Client: What is the target, and where does the binder sit?

Consultant: It is a glutaredoxin-like domain, DUF836, from Moraxella cuniculi. The site spans several loops and the helices and strands beside them, mixing hydrophobic side chains, charges and exposed backbone. Structures and binding outcomes here are all computed, not measured.

Client: The target sequence is: MSTILSPSTRLILAQLNTNKHLLSHAHPDGTQIIAEILACFTTTHAAKTWYLLGTDGCHLCQIATQTVNQALSIITNPPTLATLDLSDSSDLLLVDMLGSSIPILIANNRLLCYPFGLMDITQIINP

My starting design, a 65-residue minibinder, is: SEELFRRVLRRFKENPGDGREKVRSELLAEGFSEDEVDEALDEARDELWREHSPEAREKLRRALQ

This is the structural model for those sequences.
């Protein structure tokens, strides 16, 4: 594939503009969608990593980071939280499709669009 | 409704750690329909992004050029 985002992933991500919560629950293609999103970035994968997708100058991203860290503080052997800057995506379509949805938490094969709080995060830990 | 939208938007701005599920649960408990609540949450989320991240929005817009 000469592009990172497959046609099926593009179709599903396009739906996020009108349904921000499409991927906050289990989705049959969720693993593939998240793998394709992450492939747009240079990542060093430690086992058990959650990603917060945002960008510089994003005040909501600071709030989201604090909220995720609070949730992680109650998890035994918590995942690592890593940050990604959407503007660093090697696929510009991803920037266009997700730009109005950041900050986005990518965790446990879920994609949570802000606003999310401790209740939203605990639901993806214990579905 | 415009009133529910403004109420939800104010809640997110004044309580930045409250997320969708907490606000949704409270509004459903007050008797609003799921459709009313979800529309208000989605509209408030979009406005929150527009109001709080002008630098981020400009950076992402430039990346697309």
């Amino acid at each position: 594939m000469s592009t990172i985002l497959s046609p099926s992933t593009r179709l599903i991500l396009a739906q996020l503009n009108t349904n921000k919560h499409l991927l906050s629950h289990a989705h049959p293609d969720g693993t593939q969608i998240i793998a394709e999103i992450l492939a747009c970035f240079t990542t060093t994968h430690a086992a058990k990593t959650w990603y917060l997708l945002g960008t510089d100058g994003c005040h909501l991203c600071q709030i989201a980071t604090q909220t995720v860290n609070q949730a992680l503080s109650i998890i035994t052997n918590p995942p690592t939280l890593a940050t990604l800057d959407l503007s660093d995506s090697s696929d510009l379509l991803l920037v266009d499709m997700l730009g109005s949805s950041i900050p986005i938490l990518i965790a446990n094969n879920r994609l949570l669009c802000y606003p999310f709080g401790l209740m939203d995060i605990t639901q993806i830990i214990n579905p | 409704s415009e009133e529910l939208f403004r109420r939800v938007l104010r809640r997110f701005k004044e309580n930045p750690g409250d997320g969708r599920e907490k606000v949704r649960s409270e509004l459903l408990a007050e008797g609003f329909s799921e459709d009313e609540v979800d529309e208000a949450l989605d509209e408030a989320r979009d406005e929150l992004w527009r109001e709080h991240s002008p630098e981020a929005r400009e950076k992402l817009r430039r990346a697309l050029q």

Each mutant alters the best binder so far, the incumbent. What happens to binding if I change Lys22 to Leu?

Consultant: Predicted binding stays put. Lys22, in the second helix, only grazes target Met119. Leucine packs against it, a sensible hydrophobic pairing that brings no clear benefit. The starting design remains the incumbent.

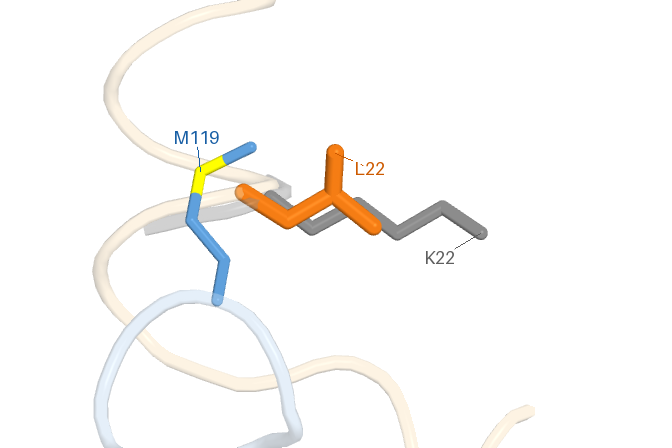
Binder Lys22 to Leu beside target Met119, with the old side chain gray, the new one orange and target residues blue. These views use one predicted model apiece and draw its polar contacts as dashes; only those that persist from model to model count as bonds in the text.

Client: Is Asp18 to Gln with Leu60 to Tyr a gain, a loss or neutral?

Consultant: A predicted loss, with no reliable pose. The loop residue Asp18 has no lasting contact, while Leu60, in the fourth helix, nestles among target Thr55, Leu86, Ser87, Val95 and Gly99. Tyrosine may crowd that patch, but the two changes cannot be separated.

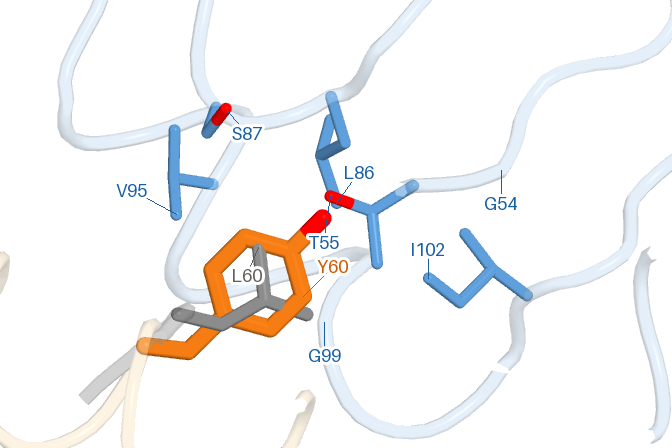
Binder Leu60 to Tyr among target Thr55, Leu86, Val95 and Gly99.

Client: Does Glu55 to Leu hold the target more firmly?

Consultant: No, less firmly in the prediction. Both side chains merely brush target Gly57 from the fourth helix, so the contacts don't explain it.

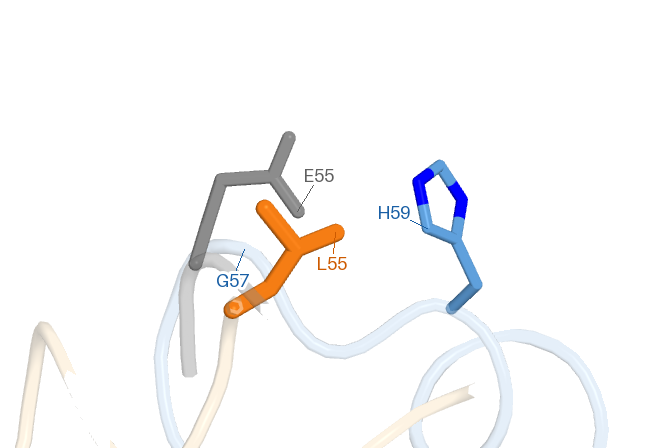
Binder Glu55 to Leu near target Gly57 and His59.

Client: What happens with Ala63 to Ile?

Consultant: Modelled binding is about the same. Alanine, in the fourth helix, skims target Ser87, Leu92 and Val95, and isoleucine packs on Ser87. Binder His52 gains contact with target His59, but the binder loses a salt bridge to target Asp56 and packing on Thr55. These may cancel out.

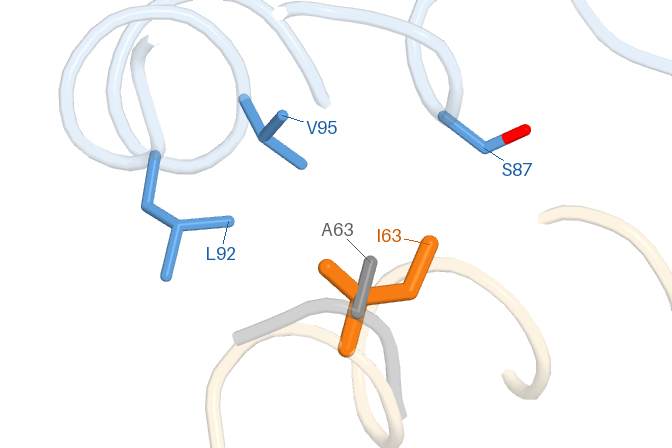
Binder Ala63 to Ile beside target Ser87, Leu92 and Val95.

Client: How would you label Leu60 to Val with Leu64 to Asn?

Consultant: A computed loss, and no pose is trustworthy. Leu64 lies against target Leu92, Val95 and Asp96, extending the patch Leu60 covers. Shortening one leucine and making the other polar plausibly weakens that packing, though neither can be singled out.

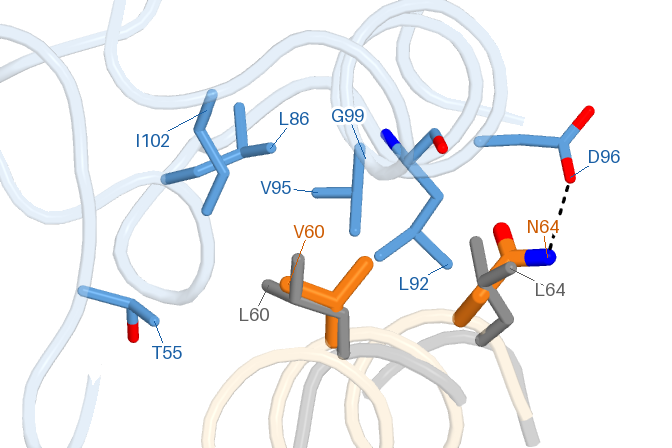
Binder Leu60 to Val and Leu64 to Asn facing target Leu86, Leu92, Val95 and Asp96.

Client: Is the hold firmer with Arg20 to Phe and Ala56 to Gly?

Consultant: No, it is predicted to be weaker, without a dependable pose. Arg20, in the second helix, hydrogen-bonds to target His21, and its backbone bonds to target Pro115 and Asp120. Ala56 rests on target Cys58. Phenylalanine lacks arginine's donors, and glycine removes a methyl and can loosen a helix. Either could matter.

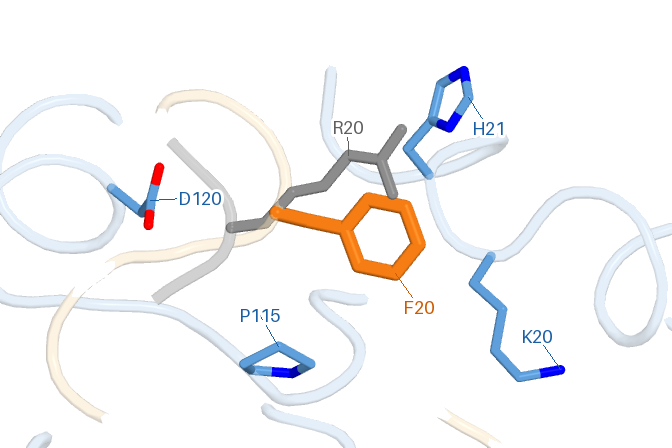
Binder Arg20 to Phe near target Lys20, His21, Pro115 and Asp120.

Client: What does Trp49 to Phe do?

Consultant: Expected binding barely moves. Tryptophan, in the third helix, covers target Ser100 and Ile102, while phenylalanine keeps only Ser100. A smaller ring seems tolerable, but the incumbent stands.

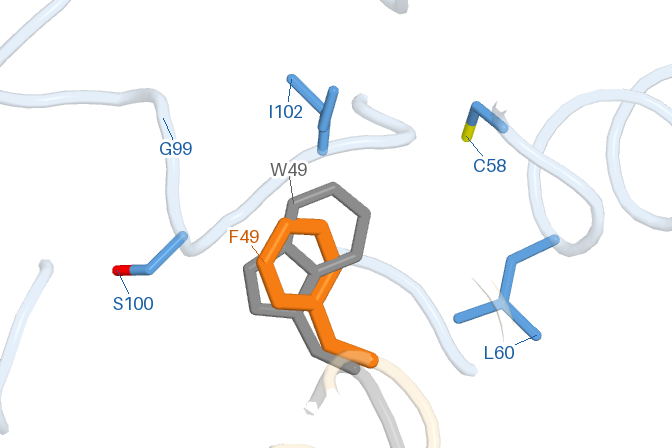
Binder Trp49 to Phe beside target Ser100 and Ile102.

Client: Gain, loss or neutral for Arg45 to His?

Consultant: A predicted loss. From the third helix, arginine hydrogen-bonds to the backbone of target Ser100, Ser101, Ile102 and Tyr114, despite the like charge of target Lys20 nearby. Histidine keeps the bonds to Ile102 and Tyr114 and adds packing, but probably lacks the reach and donors to serve the whole site.

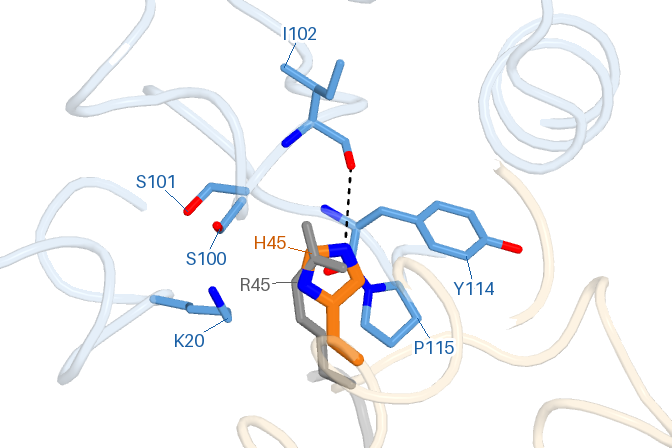
Binder Arg45 to His among target Ser100, Ser101, Ile102 and Tyr114.

Client: Would Arg45 to Trp bind more firmly?

Consultant: No, far less firmly by prediction, and no convincing pose emerges. A bulky, rigid ring with a single donor presumably cannot replace arginine among those backbone carbonyls.

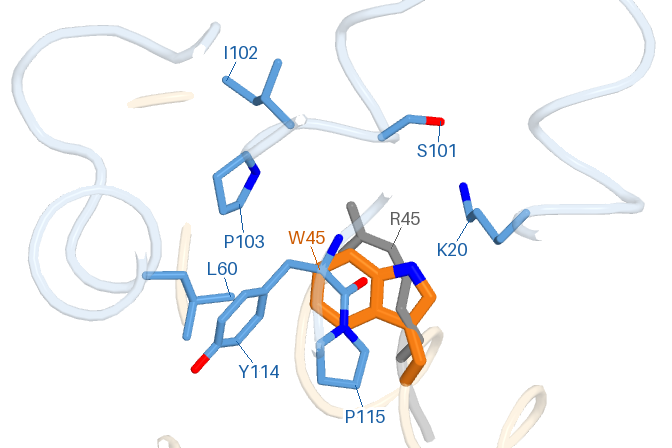
Binder Arg45 to Trp near target Ser101, Ile102, Tyr114 and Pro115.

Client: What happens if I change Lys59 to Ser?

Consultant: Computed binding decreases. This fourth-helix lysine forms salt bridges with target Asp56 and Asp85 and hydrogen bonds with Thr55 and Ser87. Short, uncharged serine hardly reaches Thr55 and Asp56. Losing those links may be the cost in this particular design.

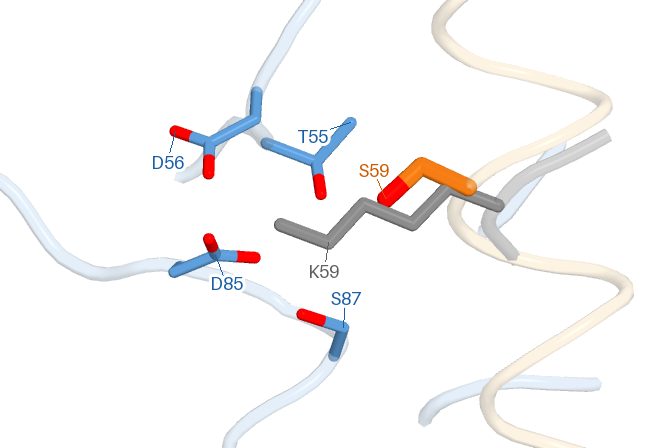
Binder Lys59 to Ser near target Thr55, Asp56, Asp85 and Ser87.

Client: How do you class Leu48 to Met?

Consultant: As a modelled loss. From the third helix, leucine presses on the target's Leu60 and Tyr114, whereas methionine only grazes the former. The branched shape appears to fit better than a flexible chain.

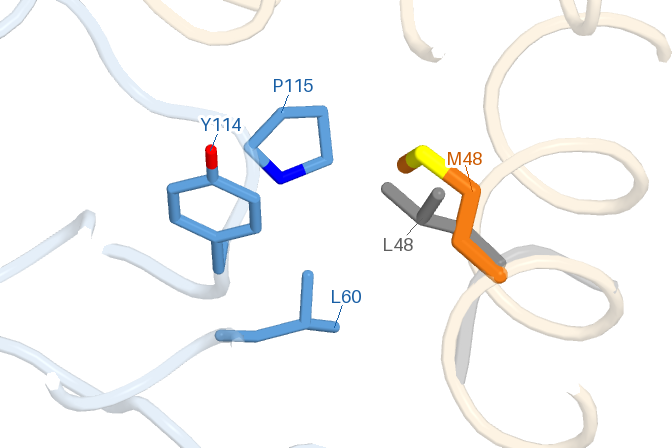
Binder Leu48 to Met beside target Leu60 and Tyr114.

Client: Does Glu21 to Asp tighten the hold?

Consultant: No, it is predicted to loosen it. Glu21, in the second helix, packs on target Met119, Asp120 and Gln123, and its backbone bonds to Asp120, although their charges repel. The shorter aspartate loses the packing and the bond while keeping the repulsion, a likely explanation.

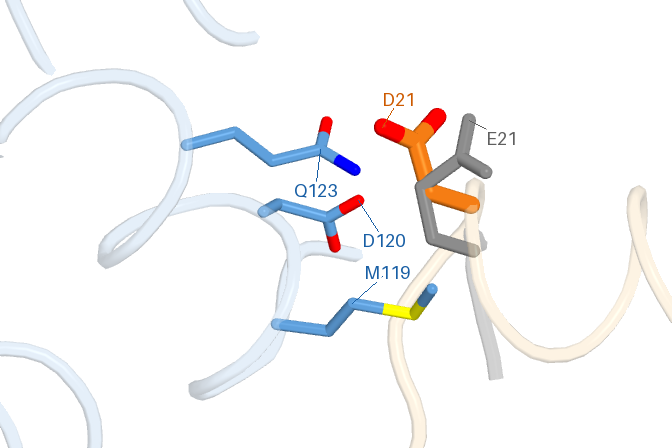
Binder Glu21 to Asp near target Met119, Asp120 and Gln123.

Client: What is the effect of Arg45 to Lys?

Consultant: Predicted binding drops. Lysine still bonds to the backbone of target Ser100, Ser101 and Ile102, but only packs against Tyr114. Positive charge alone seems insufficient, and arginine's broad fan of donors probably matters.

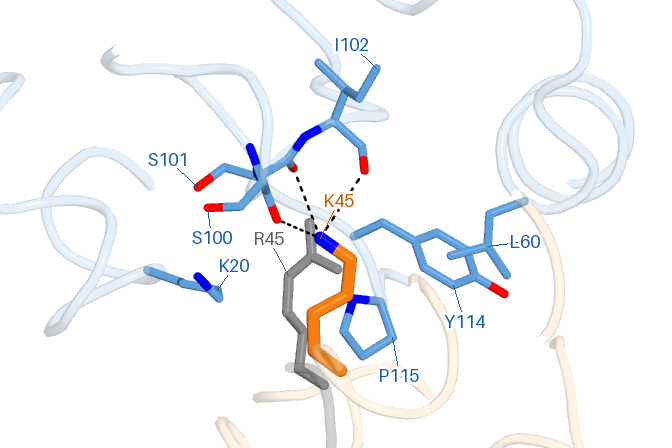
Binder Arg45 to Lys among target Ser100, Ser101, Ile102 and Tyr114.

Client: And your label for Arg20 to Lys with Leu64 to Arg?

Consultant: An expected loss, with no reliable pose. Lysine might not reproduce arginine's contact with target His21, and the other change puts a charge beside target Leu92 and Val95. Their shares are unknown.

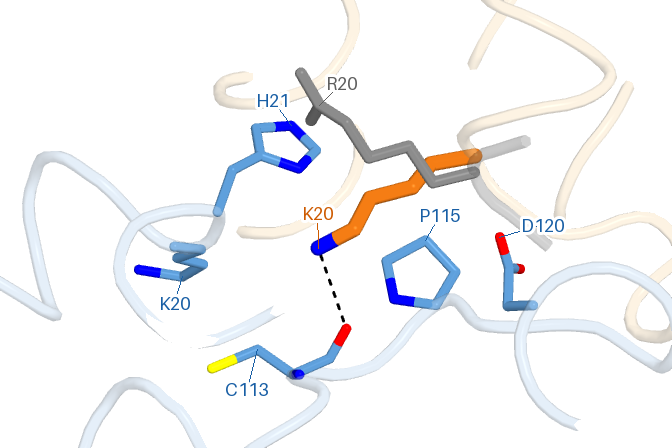
Binder Arg20 to Lys near target Lys20, His21, Pro115 and Asp120.

Client: Is the target held more firmly with Glu21 to Tyr?

Consultant: Yes, more firmly in the prediction. Tyrosine keeps the packing on target Met119, Asp120 and Gln123 and the backbone bond to Asp120, without the opposing negative charge. Given the aspartate result, I infer that reach and neutrality suit this position. Binder Lys59 loses its bond to target Ser87, yet this mutant becomes the incumbent.

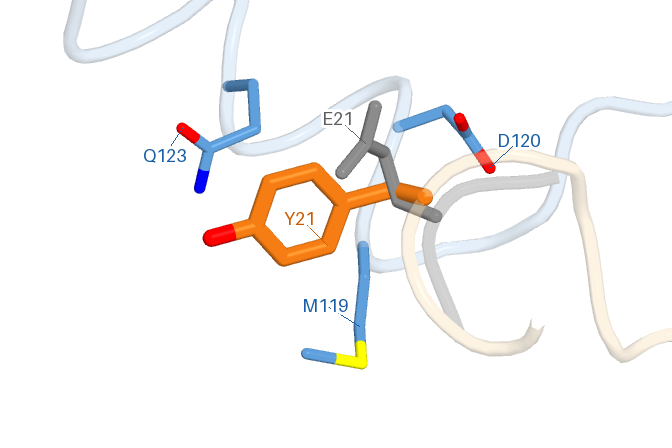
Binder Glu21 to Tyr near target Met119, Asp120 and Gln123.

Client: What happens with Glu55 to Asp and Leu64 to Phe?

Consultant: Modelled binding increases, and both changes carry forward. Asp55 loses the faint touch on target Gly57, and Phe64 packs on target Asp96 but not Leu92 or Val95, which hardly explains a gain. Elsewhere, binder Gly17 gains a backbone-to-backbone bond with target Leu118, Pro16 leaves target Ile63, and Arg20 shifts from target His21 to Lys20 and Pro115. The binder may sit better overall, but neither change can take the credit alone.

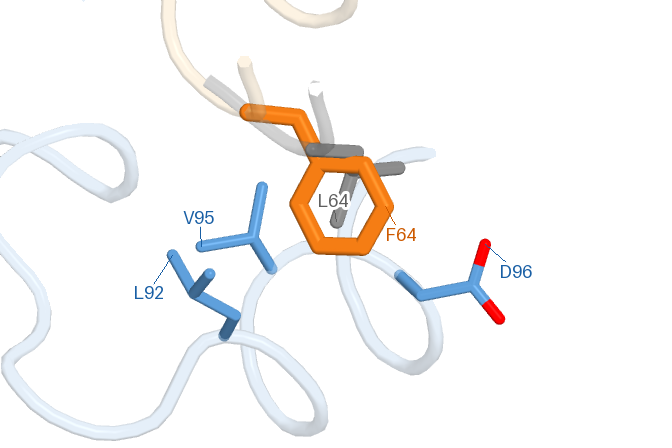
Binder Leu64 to Phe beside target Leu92, Val95 and Asp96.

Client: Gain, loss or neutral for His52 to Asp?

Consultant: A predicted gain, making it the incumbent. In the loop after the third helix, histidine leans on the target's His59 and Leu60. Aspartate packs on target Cys58 and His59 and hydrogen-bonds to the His59 backbone, plausibly because a short carboxylate suits an exposed amide. Binder Ser53 and Arg45 also gain bonds to the backbone of target Gly57 and Gly99 respectively, though binder Leu60 leaves Gly99.

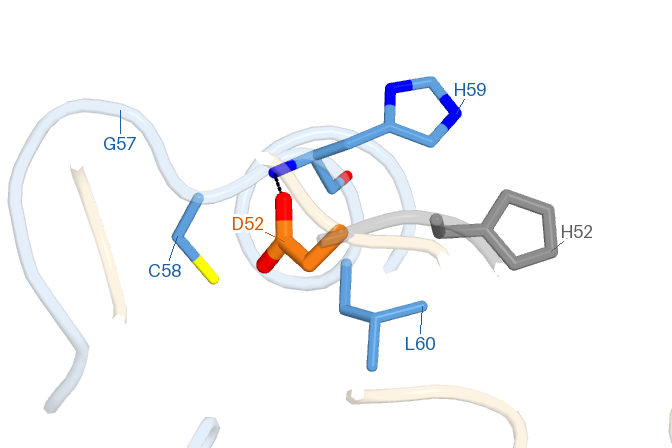
Binder His52 to Asp beside target Gly57, Cys58, His59 and Leu60.

Client: Does Lys59 to Ala bind more firmly?

Consultant: No, about as firmly by computation, so lysine stays. It now packs on target Asp56 and Ser87 and has a salt bridge only to Asp85, while alanine makes no lasting contact. Serine's cost came in an earlier design, so lysine may matter less now, or alanine may suit the helix better.

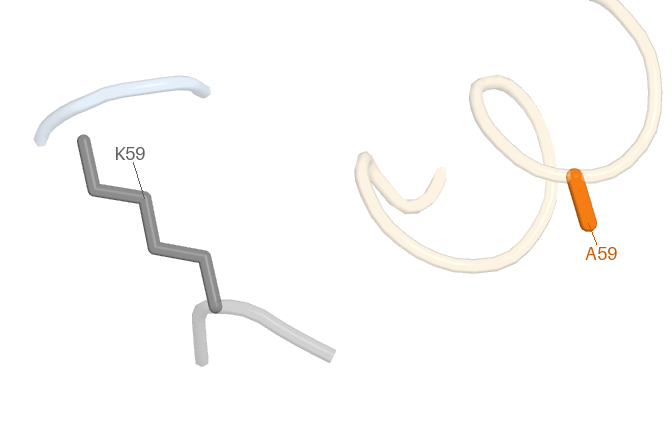
Binder Lys59 to Ala, with the old binder laid onto the new pose and no target residue close enough to draw.

Client: What does Ser25 to Gln do?

Consultant: Predicted binding decreases. Neither side chain makes lasting target contact from this second-helix position. Binder Arg20 loses packing on target Cys113, and Arg45 its bond to target Gly99, but the local contacts don't say why.

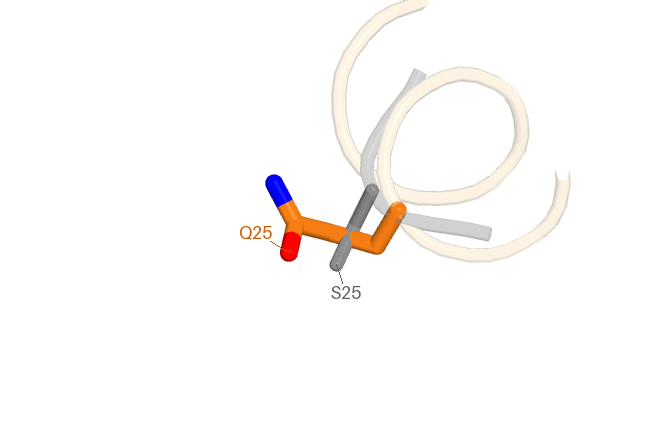
Binder Ser25 to Gln, with the old binder laid onto the new pose and no target residue close enough to draw.

Client: Which design is best overall?

Consultant: The one carrying Glu21 to Tyr, His52 to Asp, Glu55 to Asp and Leu64 to Phe. Its modelled interface is confident, and it is predicted to bind far better than the start. Its sequence is: SEELFRRVLRRFKENPGDGRYKVRSELLAEGFSEDEVDEALDEARDELWREDSPDAREKLRRAFQ

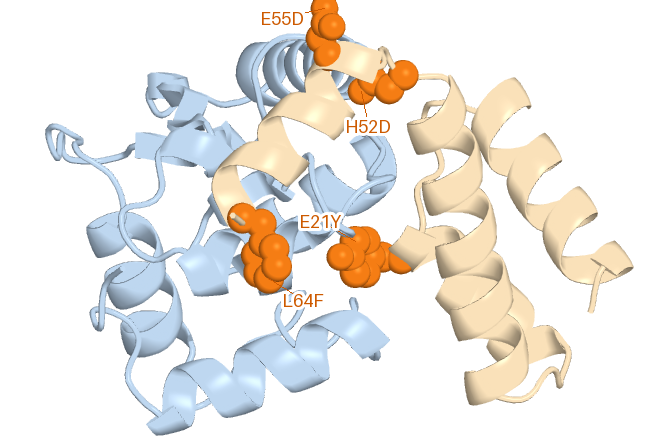
The final complex, target pale blue and binder pale orange, with side chains that differ from the start as orange spheres.

Client: So what does this target want from a binder?

Consultant: The predictions favor groups that hydrogen-bond to its backbone. Binder Arg45 engages target Gly99, Ser100 and Ile102 in the final model, and Asp52 and Ser53 engage target His59 and Gly57. At binder position 21 they favor a large neutral side chain. Tyr21 ends up against target His21, Ser24, Leu112 and Asp120, bonding to the backbone of Lys20 and Cys113.

They also favor branched Leu48 against the target's Leu60, and accept either aromatic tried at binder position 49. Binder Arg20 on target Pro115, Leu60 on target Leu86 and Phe64 on target Asp96 look worth keeping, though those positions were only changed in pairs. Lys59 pairs with target Asp85 but appears dispensable in the final design.

The predictions argue against replacing Arg45, especially with tryptophan, and against an acid at position 21 beside target Asp120. Methionine at 48, leucine at 55 and glutamine at 25 also fare poorly, and extra hydrophobic packing at 22 or 63 brings no clear return.